# Minibinder design against soy ferredoxin

The target is soy ferredoxin, possibly a single domain of it, and the binder is an 85-residue minibinder.

Target sequence: MGVQVDKERCVGAGMCALTAPDVFTQDDDGLSEVLPGREATSGTHPLVGEAVRACPVGAVVLSSD

Starting design: SREDRRRLEELFREFRRVDEENAREASGEDRRYIRIYFRRVERNLRRLLSVVSVSEVIRTLEKLIRQLSPEGGIAERQVEMMKRQ

Predicted complex (target, then binder):
Amino acid sequence: MGVQVDKERCVGAGMCALTAPDVFTQDDDGLSEVLPGREATSGTHPLVGEAVRACPVGAVVLSSD
Amino acid sequence: SREDRRRLEELFREFRRVDEENAREASGEDRRYIRIYFRRVERNLRRLLSVVSVSEVIRTLEKLIRQLSPEGGIAERQVEMMKRQ
């Protein structure tokens, strides 16, 4: 199960990086990114589930497969 | 709608008040980062109006106003992260 961030929806509040710093970082504009190499394997991480719920716009996307 | 537009402007005023509340509780250097953080988030919220419905932006802004209250310390922690970059 994978995770990615829809940067078009992201408002840069930083909730994902605060919630799951092992999975998320922020770019120069403050928009959330998944750390390189974590996209495919982090969707079941318990803190990622919290990050999905904490995101005010639903920019964190979980994908099956 | 006119009602949605009025609510949105009210919420942006409230968001700016939350910015000011966080700035009052911050040290002088941190105030600059508080302003940058809130200005950046507001810019992105206004961009979001071209991506999602006004109703979604209203709900998002309502949630952010609650989450970014100075009591929660989230803006302060975000400023700490900004300073390390």

The structures here are computed, and each mutation's effect comes from comparing how a structure prediction model rates the interfaces; nothing was measured.

## 1. V to T at position 41, N to H at position 44

Both mutations sit on the binder's helix 2. The starting design, the first to beat, has no confident predicted placement on the target, so V41 and N44 have no contacts that can be trusted.

Due to V to T at position 41 and N to H at position 44, the predicted interaction is reinforced, by a plain margin, and the mutant becomes the best design so far. In its model, H44 lies against target V11 and L31 and hydrogen-bonds to the backbone of target D29. T41 only grazes target V11, G12 and A13. Histidine probably helps by pairing a flat ring for the nonpolar neighbours with polar nitrogens for D29, though the two mutations were not separated.

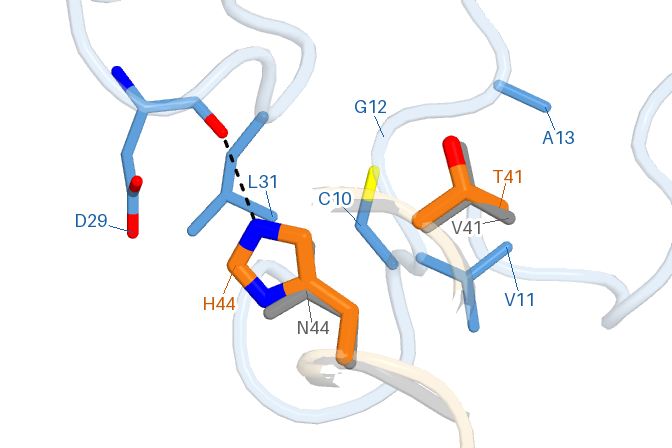
Close-up of N44H and V41T, with the old side chains gray, the new ones orange and target residues including V11, D29 and L31 blue. These views use one predicted model apiece and draw its polar contacts as dashes; the discussion ignores those that don't recur across predictions.

## 2. L to K at position 48, L to Y at position 64

L48, on helix 2, rests against target R9. L64, on helix 3, rests against target P56. One mutation brings in a positive charge, the other a larger aromatic ring with a hydroxyl.

The interaction between the target and the K48/Y64 variant suffers badly in the prediction, and the best design so far is kept. The model no longer finds a confident placement, so neither new side chain has contacts to report. A likely contributor is K48, which puts a positive charge where its neighbour, target R9, is already positive.

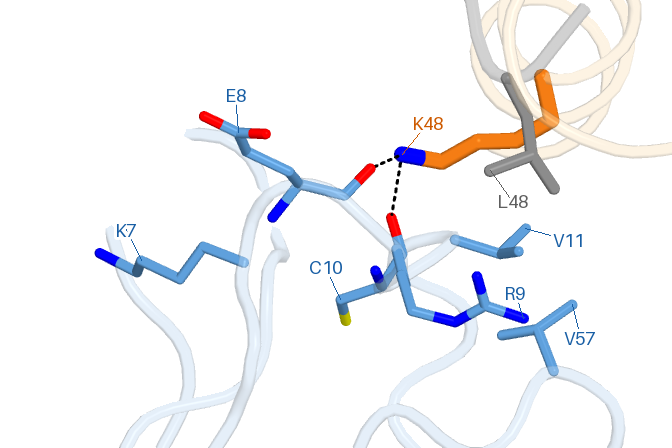
Close-up of L48K, with target residues including E8, R9 and V11.

## 3. H to N at position 44, K to E at position 63

The first mutation restores the starting residue at position 44, where H44 touches target V11 and L31 and hydrogen-bonds to the backbone of D29. K63, on helix 3, hydrogen-bonds to the backbone of target R53 and lies along P56. Glutamate reverses its charge.

Predicted affinity annotation (H to N at position 44, K to E at position 63): large decline from the best design so far, which remains in place. Confidence in the binding pose is lost, and with it any view of N44 or E63 at the interface. Asparagine is polar but smaller than histidine and has no ring, so it probably covers V11 and L31 less well; the part played by E63 can't be separated.

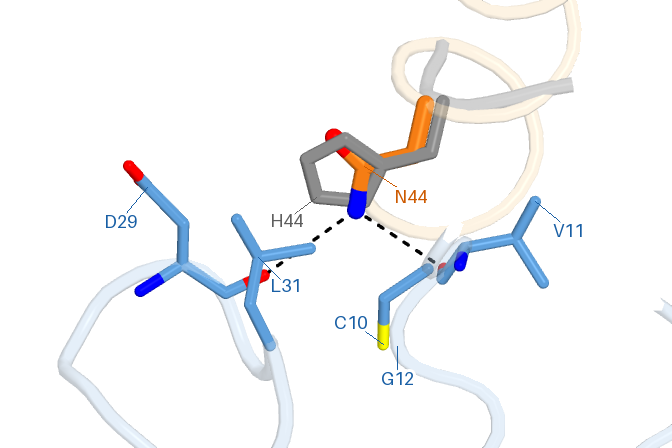
Close-up of H44N, with target residues including V11, D29 and L31.

## 4. H to L at position 44, Q to E at position 78

Position 44 now trades its histidine for a purely nonpolar side chain. Q78, on helix 4, sits against target G14, hydrogen-bonds to that residue's backbone and also to target Q26. Glutamate is close to glutamine in size but negatively charged.

Due to H to L at position 44 and Q to E at position 78, the predicted interaction is heavily undermined, and the mutant is dropped. No reliable pose remains for L44 or E78. Leucine can still offer a nonpolar surface, but it can't replace histidine's hydrogen bond at D29, which may be part of the loss.

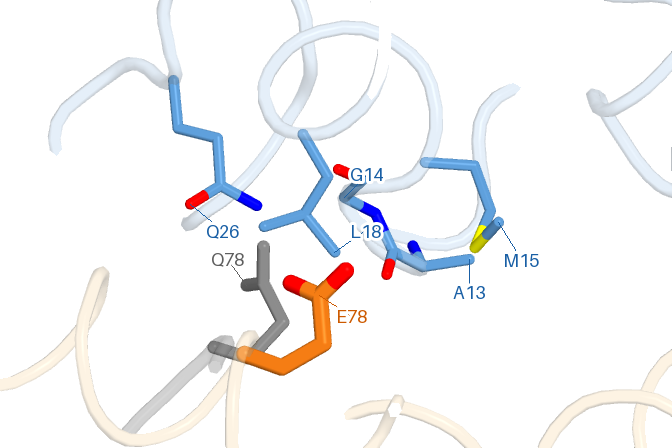
Close-up of Q78E, with target residues including G14, L18 and Q26.

## 5. L to R at position 48, M to Y at position 81

L48 is again the residue beside target R9, this time replaced by arginine. M81, on helix 4, nestles against target A17 and L18, and tyrosine would put a bulkier, partly polar ring there.

The interaction between the target and the R48/Y81 variant is predicted to suffer greatly, so the best design so far stands. The model can't place this mutant with confidence. Arginine beside target R9 again sets like charges near each other, which probably counts against it, although Y81 may share the blame.

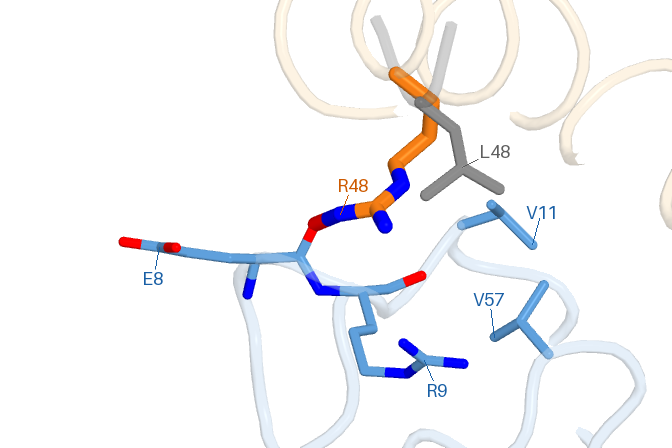
Close-up of L48R, with target residues including E8, R9 and V11.

## 6. V to R at position 51, T to G at position 60

V51, on helix 2, rests against target E8. T60, on helix 3, rests against target P56 and V57. One mutation adds a long, positively charged side chain, while the other removes a side chain altogether.

Predicted affinity annotation (V to R at position 51, T to G at position 60): large improvement over the best design so far, which this mutant replaces. R51 keeps its contact with target E8 and adds a salt bridge to it, while G60 only skims P56 and V57. Opposite charges meeting at E8 are the likeliest source of the gain, but the pair was tested together, so G60 may also contribute.

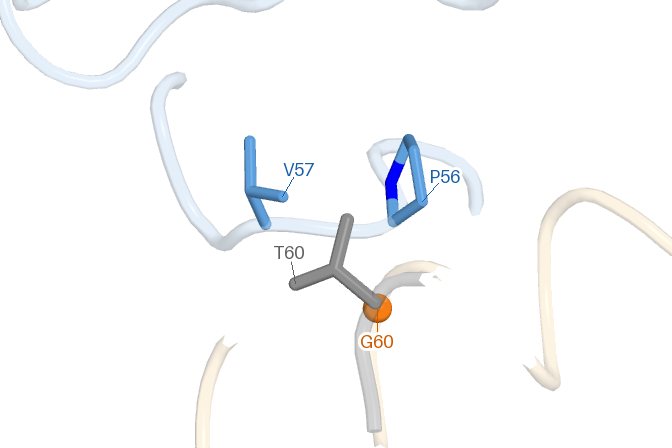
Close-up of T60G, with target residues P56 and V57.

## 7. K to F at position 63, R to V at position 77

K63 still hydrogen-bonds to the backbone of target R53 and lies against P56. R77, on helix 4, lays its long side chain against target L18. Both mutations exchange a charged residue for a nonpolar one.

Due to K to F at position 63 and R to V at position 77, the predicted interaction is severely undermined, and neither mutation is carried forward. The confident pose disappears. Phenylalanine has a ring that could lie on P56 but no side-chain group to hydrogen-bond with the R53 backbone, a plausible part of the cost.

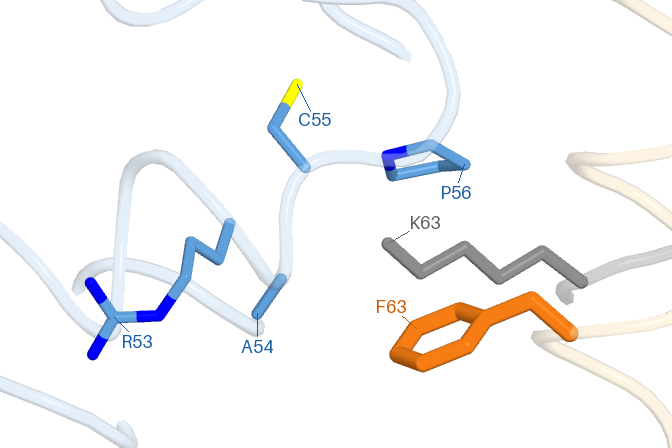
Close-up of K63F, with target residues including R53 and P56.

## 8. R to E at position 40, L to I at position 45, G to F at position 60

R40 and L45 are both on helix 2: R40 lies against target D29 and G30, and L45 against target V11. G60 lightly touches target P56 and V57, and phenylalanine would fill that space with a large ring.

The interaction between the target and the E40/I45/F60 variant suffers sharply in the prediction, and the best design so far is unchanged. None of the three new residues has a trustworthy contact. E40 would bring a negative charge towards target D29, which is also negative, so repulsion there is a reasonable suspicion, but the three effects can't be told apart.

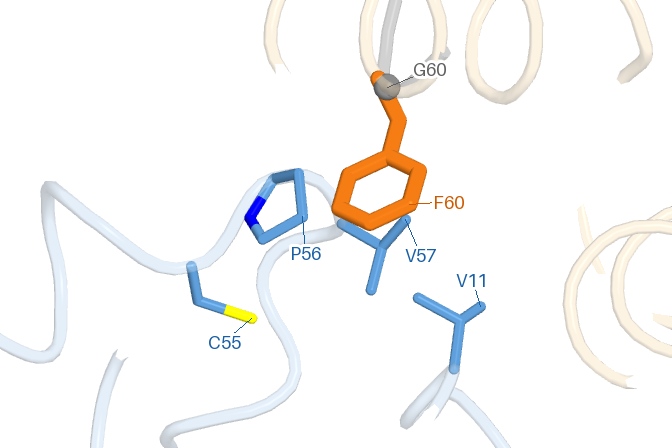
Close-up of G60F, the variant laid onto the earlier design's pose, with target residues including P56 and V57.

## 9. R to V at position 51, K to R at position 63

R51 holds a salt bridge with target E8, and the first mutation returns this position to valine. K63 hydrogen-bonds to the backbone of target R53 and touches P56; arginine keeps its positive charge.

Predicted affinity annotation (R to V at position 51, K to R at position 63): large decline from the best design so far, which is retained. V51 now just brushes target E8. R63 keeps its predecessor's contacts and adds a hydrogen bond to the backbone of target C55. The missing salt bridge is therefore the more visible loss, though R63 can't be cleared entirely.

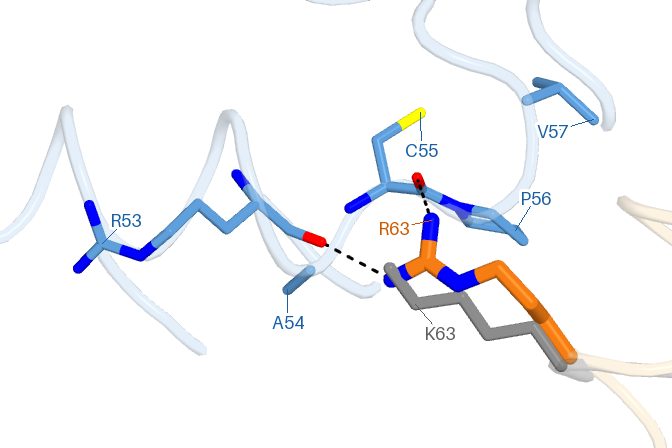
Close-up of K63R, with target residues including R53, C55 and P56.

## 10. V to Y at position 52, K to Q at position 63

V52, in the loop after helix 2, only grazes target R9. K63 has its hydrogen bond to the R53 backbone and its contact with P56. Tyrosine is much larger than valine; glutamine is polar but shorter than lysine and uncharged.

Due to V to Y at position 52 and K to Q at position 63, the predicted interaction is badly undermined, and the mutant is set aside. The model offers no dependable pose for Y52 or Q63. Glutamine may simply be too short to do lysine's job at R53 and P56, but the bulk of Y52 is an equally open explanation.

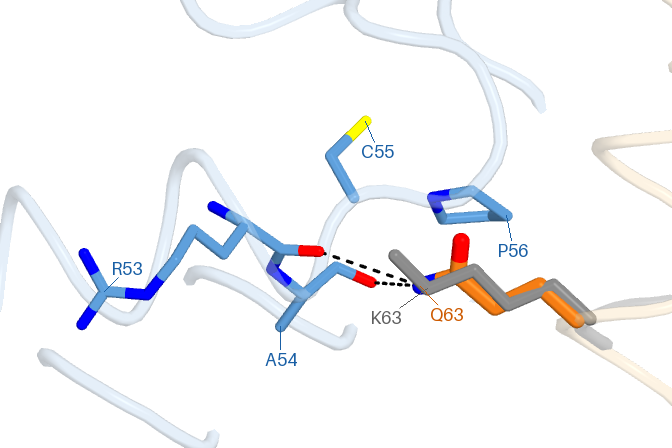
Close-up of K63Q, with target residues including R53 and P56.

## 11. R to A at position 43, R to Q at position 47, E to S at position 56

These mutations all remove charge. R43, on helix 2, forms a salt bridge with target D29. R47, one turn along, hydrogen-bonds to the backbone of target E8 and C10. E56, on helix 3, forms a salt bridge with target R9.

The interaction between the target and the A43/Q47/S56 variant is predicted to suffer heavily, and the best design so far holds. No confident placement survives. Neither alanine nor serine carries a charge, so both salt bridges lose their binder half, which probably explains much of the drop without showing which one matters more.

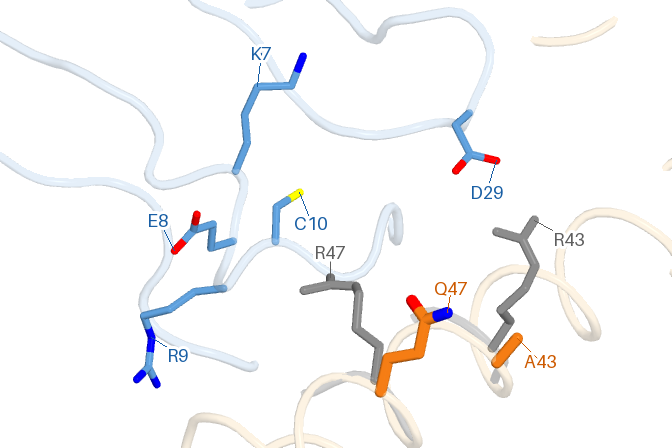
Close-up of R47Q and R43A, the variant laid onto the earlier design's pose, with target residues including E8, C10 and D29.

## 12. L to I at position 45, G to N at position 60

L45 lies against target V11, and isoleucine is a nonpolar residue of the same size but a different shape. G60 skims target P56 and V57, where asparagine would add a small polar side chain.

Predicted affinity annotation (L to I at position 45, G to N at position 60): large decline from the best design so far, which is not replaced. With no confident pose, I45 and N60 have no contacts to compare. A polar group beside P56 and V57 is one possible problem, but the contacts don't settle the matter.

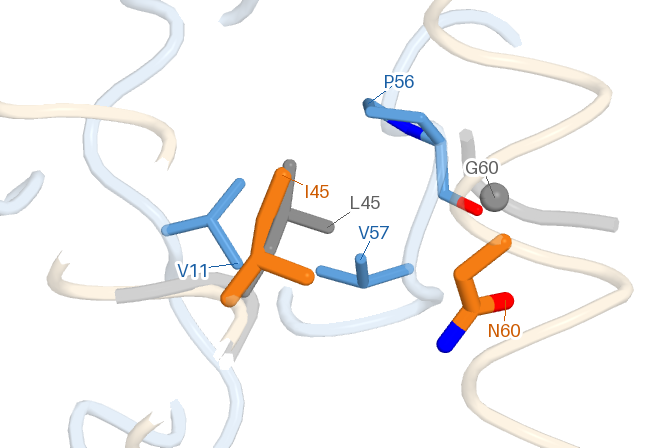
Close-up of G60N and L45I, with target residues V11, P56 and V57.

## 13. T to V at position 41, E to L at position 76

T41 grazes target V11 and G12, and the mutation restores the starting valine. E76, on helix 4, has no steady contact with the target, and leucine would replace its charge with a nonpolar side chain.

Due to T to V at position 41 and E to L at position 76, the predicted interaction is strongly undermined, so both mutations are discarded. Yet V41 still grazes V11 and G12, and A13 as well, while L76 touches nothing steadily. These contacts don't explain the size of the decline.

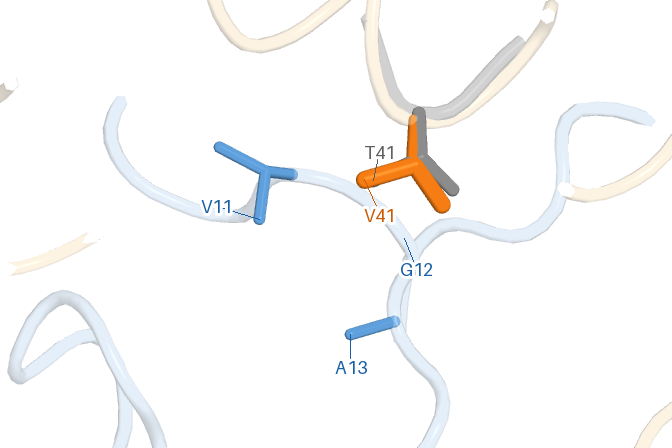
Close-up of T41V, with target residues V11, G12 and A13.

## 14. L to E at position 64, Q to D at position 67, Q to L at position 85

L64 lies on target P56. Q67, also on helix 3, covers target M15 and hydrogen-bonds to the backbone of A54. Q85, at the binder's end, hydrogen-bonds to the backbone of target Q26.

The interaction between the target and the E64/D67/L85 variant suffers greatly in the prediction, and the best design so far remains. The pose is no longer confident. E64 would set a charge against nonpolar P56, a likely handicap, but any of the three changes could be responsible.

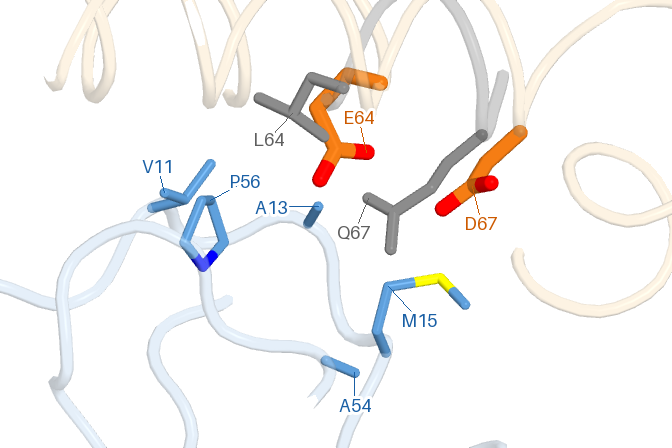
Close-up of L64E and Q67D, with target residues including M15, A54 and P56.

## 15. A to L at position 23, I to T at position 74

A23, on helix 1, has no steady contact with the target. I74, on helix 4, lies against target M15, and threonine is smaller and more polar.

Predicted affinity annotation (A to L at position 23, I to T at position 74): large decline from the best design so far, which stays in use. T74 still rests on target M15, and L23 still has no steady contact. Elsewhere, binder Q78 loses its hydrogen bond to target Q26. That single loss seems too small to account for the whole result.

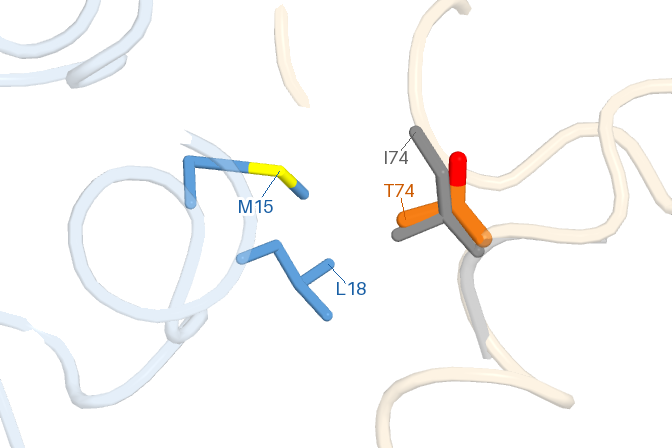
Close-up of I74T, with target residues M15 and L18.

## 16. I to T at position 74, A to M at position 75, Q to L at position 78

All three mutations are on helix 4. I74 lies against target M15, and A75 has no steady contact. Q78 touches target G14 and L18, and hydrogen-bonds to the G14 backbone and to Q26.

Due to I to T at position 74, A to M at position 75 and Q to L at position 78, the predicted interaction is reinforced, by a plain margin, and this mutant becomes the best design so far. T74 keeps M15, and M75 still makes no steady contact. L78 gives up the hydrogen bonds but stays against G14 and L18, while binder L48 gains target V11 and binder M81 gains G14. A nonpolar side chain probably suits L18 well, though the three mutations share the credit.

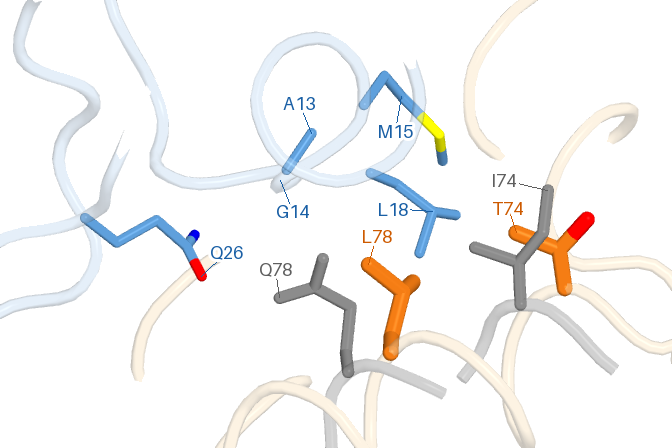
Close-up of Q78L and I74T, with target residues including G14, M15, L18 and Q26.

## 17. E to R at position 3, I to T at position 65

E3, on helix 1, and I65, on helix 3, both lack steady contacts with the target. The first mutation reverses a charge; the second makes a nonpolar residue smaller and more polar.

The interaction between the target and the R3/T65 variant is predicted to suffer badly, and the best design so far is kept. The confident pose is gone. Since neither original residue contacts the target steadily, the interface offers no direct explanation.

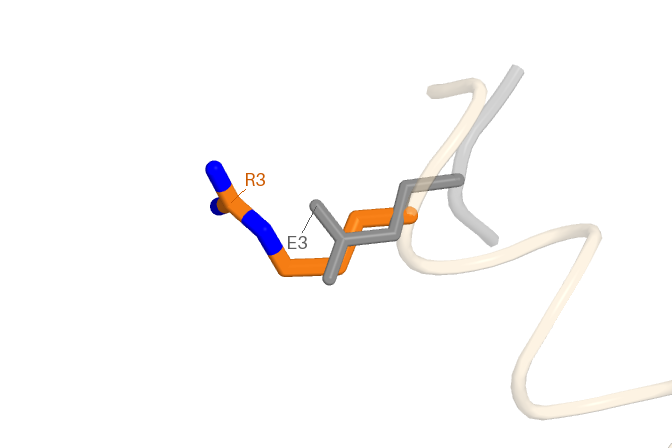
Close-up of E3R, with no target residue close enough to be drawn.

## 18. R to K at position 40, G to L at position 60

R40 hydrogen-bonds to the backbone of target D29 and lies against D29 and G30. Lysine keeps the positive charge on a different end group. G60 grazes target P56 and V57, and leucine would add nonpolar bulk.

Predicted affinity annotation (R to K at position 40, G to L at position 60): large decline from the best design so far, which again stands. No reliable contacts remain for K40 or L60. Because lysine preserves the charge, added bulk at position 60 is a reasonable suspect, but it isn't isolated.

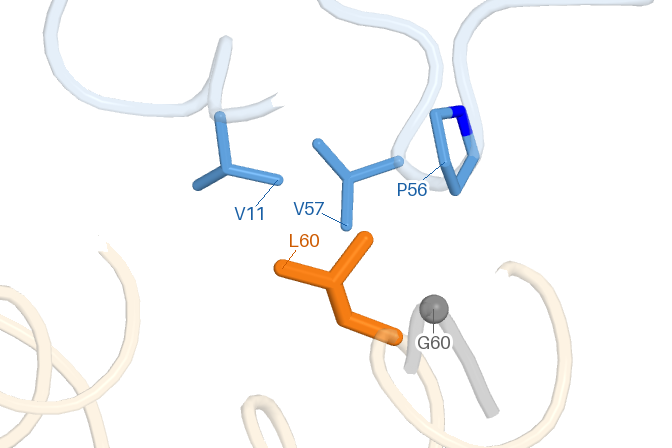
Close-up of G60L, with target residues V11, P56 and V57.

## 19. R to M at position 47, E to L at position 56

R47 now only brushes target K7, C10 and L31. E56 still forms its salt bridge with target R9. Both mutations replace a charged side chain with a nonpolar one.

Due to R to M at position 47 and E to L at position 56, the predicted interaction is severely undermined, and the best design so far is unchanged. The model loses its confident pose. Leucine can't form a salt bridge with R9, which is the likelier cost given how lightly R47 touches the target.

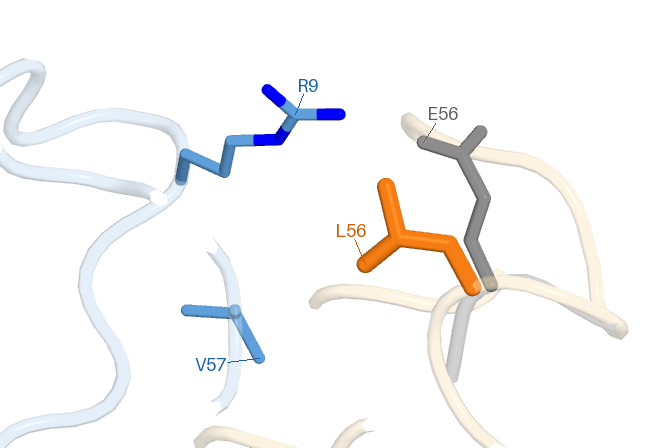
Close-up of E56L, with target residues R9 and V57.

## The final design

The best design overall is the mutant from trial 16. It carries T41, H44, R51, G60, T74, M75 and L78, and is predicted to be far better than the starting design, with a confident interface.

Final design: SREDRRRLEELFREFRRVDEENAREASGEDRRYIRIYFRRTERHLRRLLSRVSVSEVIRGLEKLIRQLSPEGGTMERLVEMMKRQ

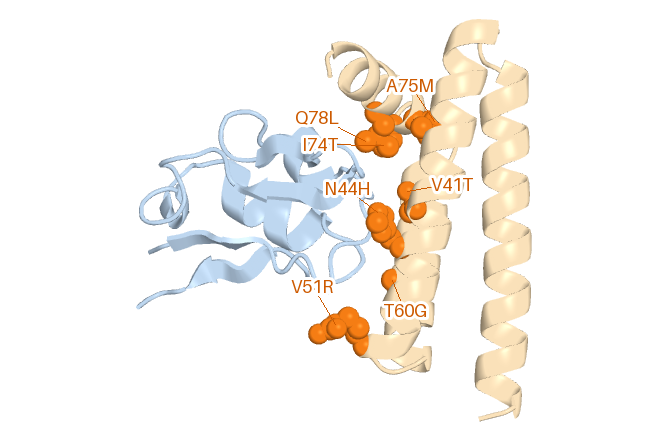
The whole final complex, with the target pale blue, the binder pale orange and the side chains that differ from the start shown as orange spheres.

## What this target wants from a binder

The predictions favor a binder that matches the target's charges. Near target D29, they favor arginine at positions 40 and 43 and histidine at 44; both asparagine and leucine at 44 accompany large declines. Target E8 favors arginine at 51, and target R9 favors glutamate at 56. Positive residues at 48, beside R9, are best avoided.

Between these charged points, the target offers nonpolar surface. Leucines at 45 and 48 cover V11, L64 covers P56, and L78 and M81 cover G14 and L18. At 78, leucine is in the best design even though it gives up glutamine's hydrogen bonds. At 74, threonine is tolerated against M15: it appears in one declining mutant and one improved one.

Lysine at 63 serves both the R53 backbone and P56, and every replacement tried there comes with a decline, even arginine, which keeps the contacts. Glycine at 60 sits close to P56 and V57, and phenylalanine, asparagine and leucine there all accompany losses. Q67 and Q85 add polar contacts at A54 and Q26.

Most of these mutations were tested in company, so the lessons for single positions are tentative. Residues without steady target contact also deserve care, since changing E3 and I65 together is predicted to be costly for reasons the interface doesn't show.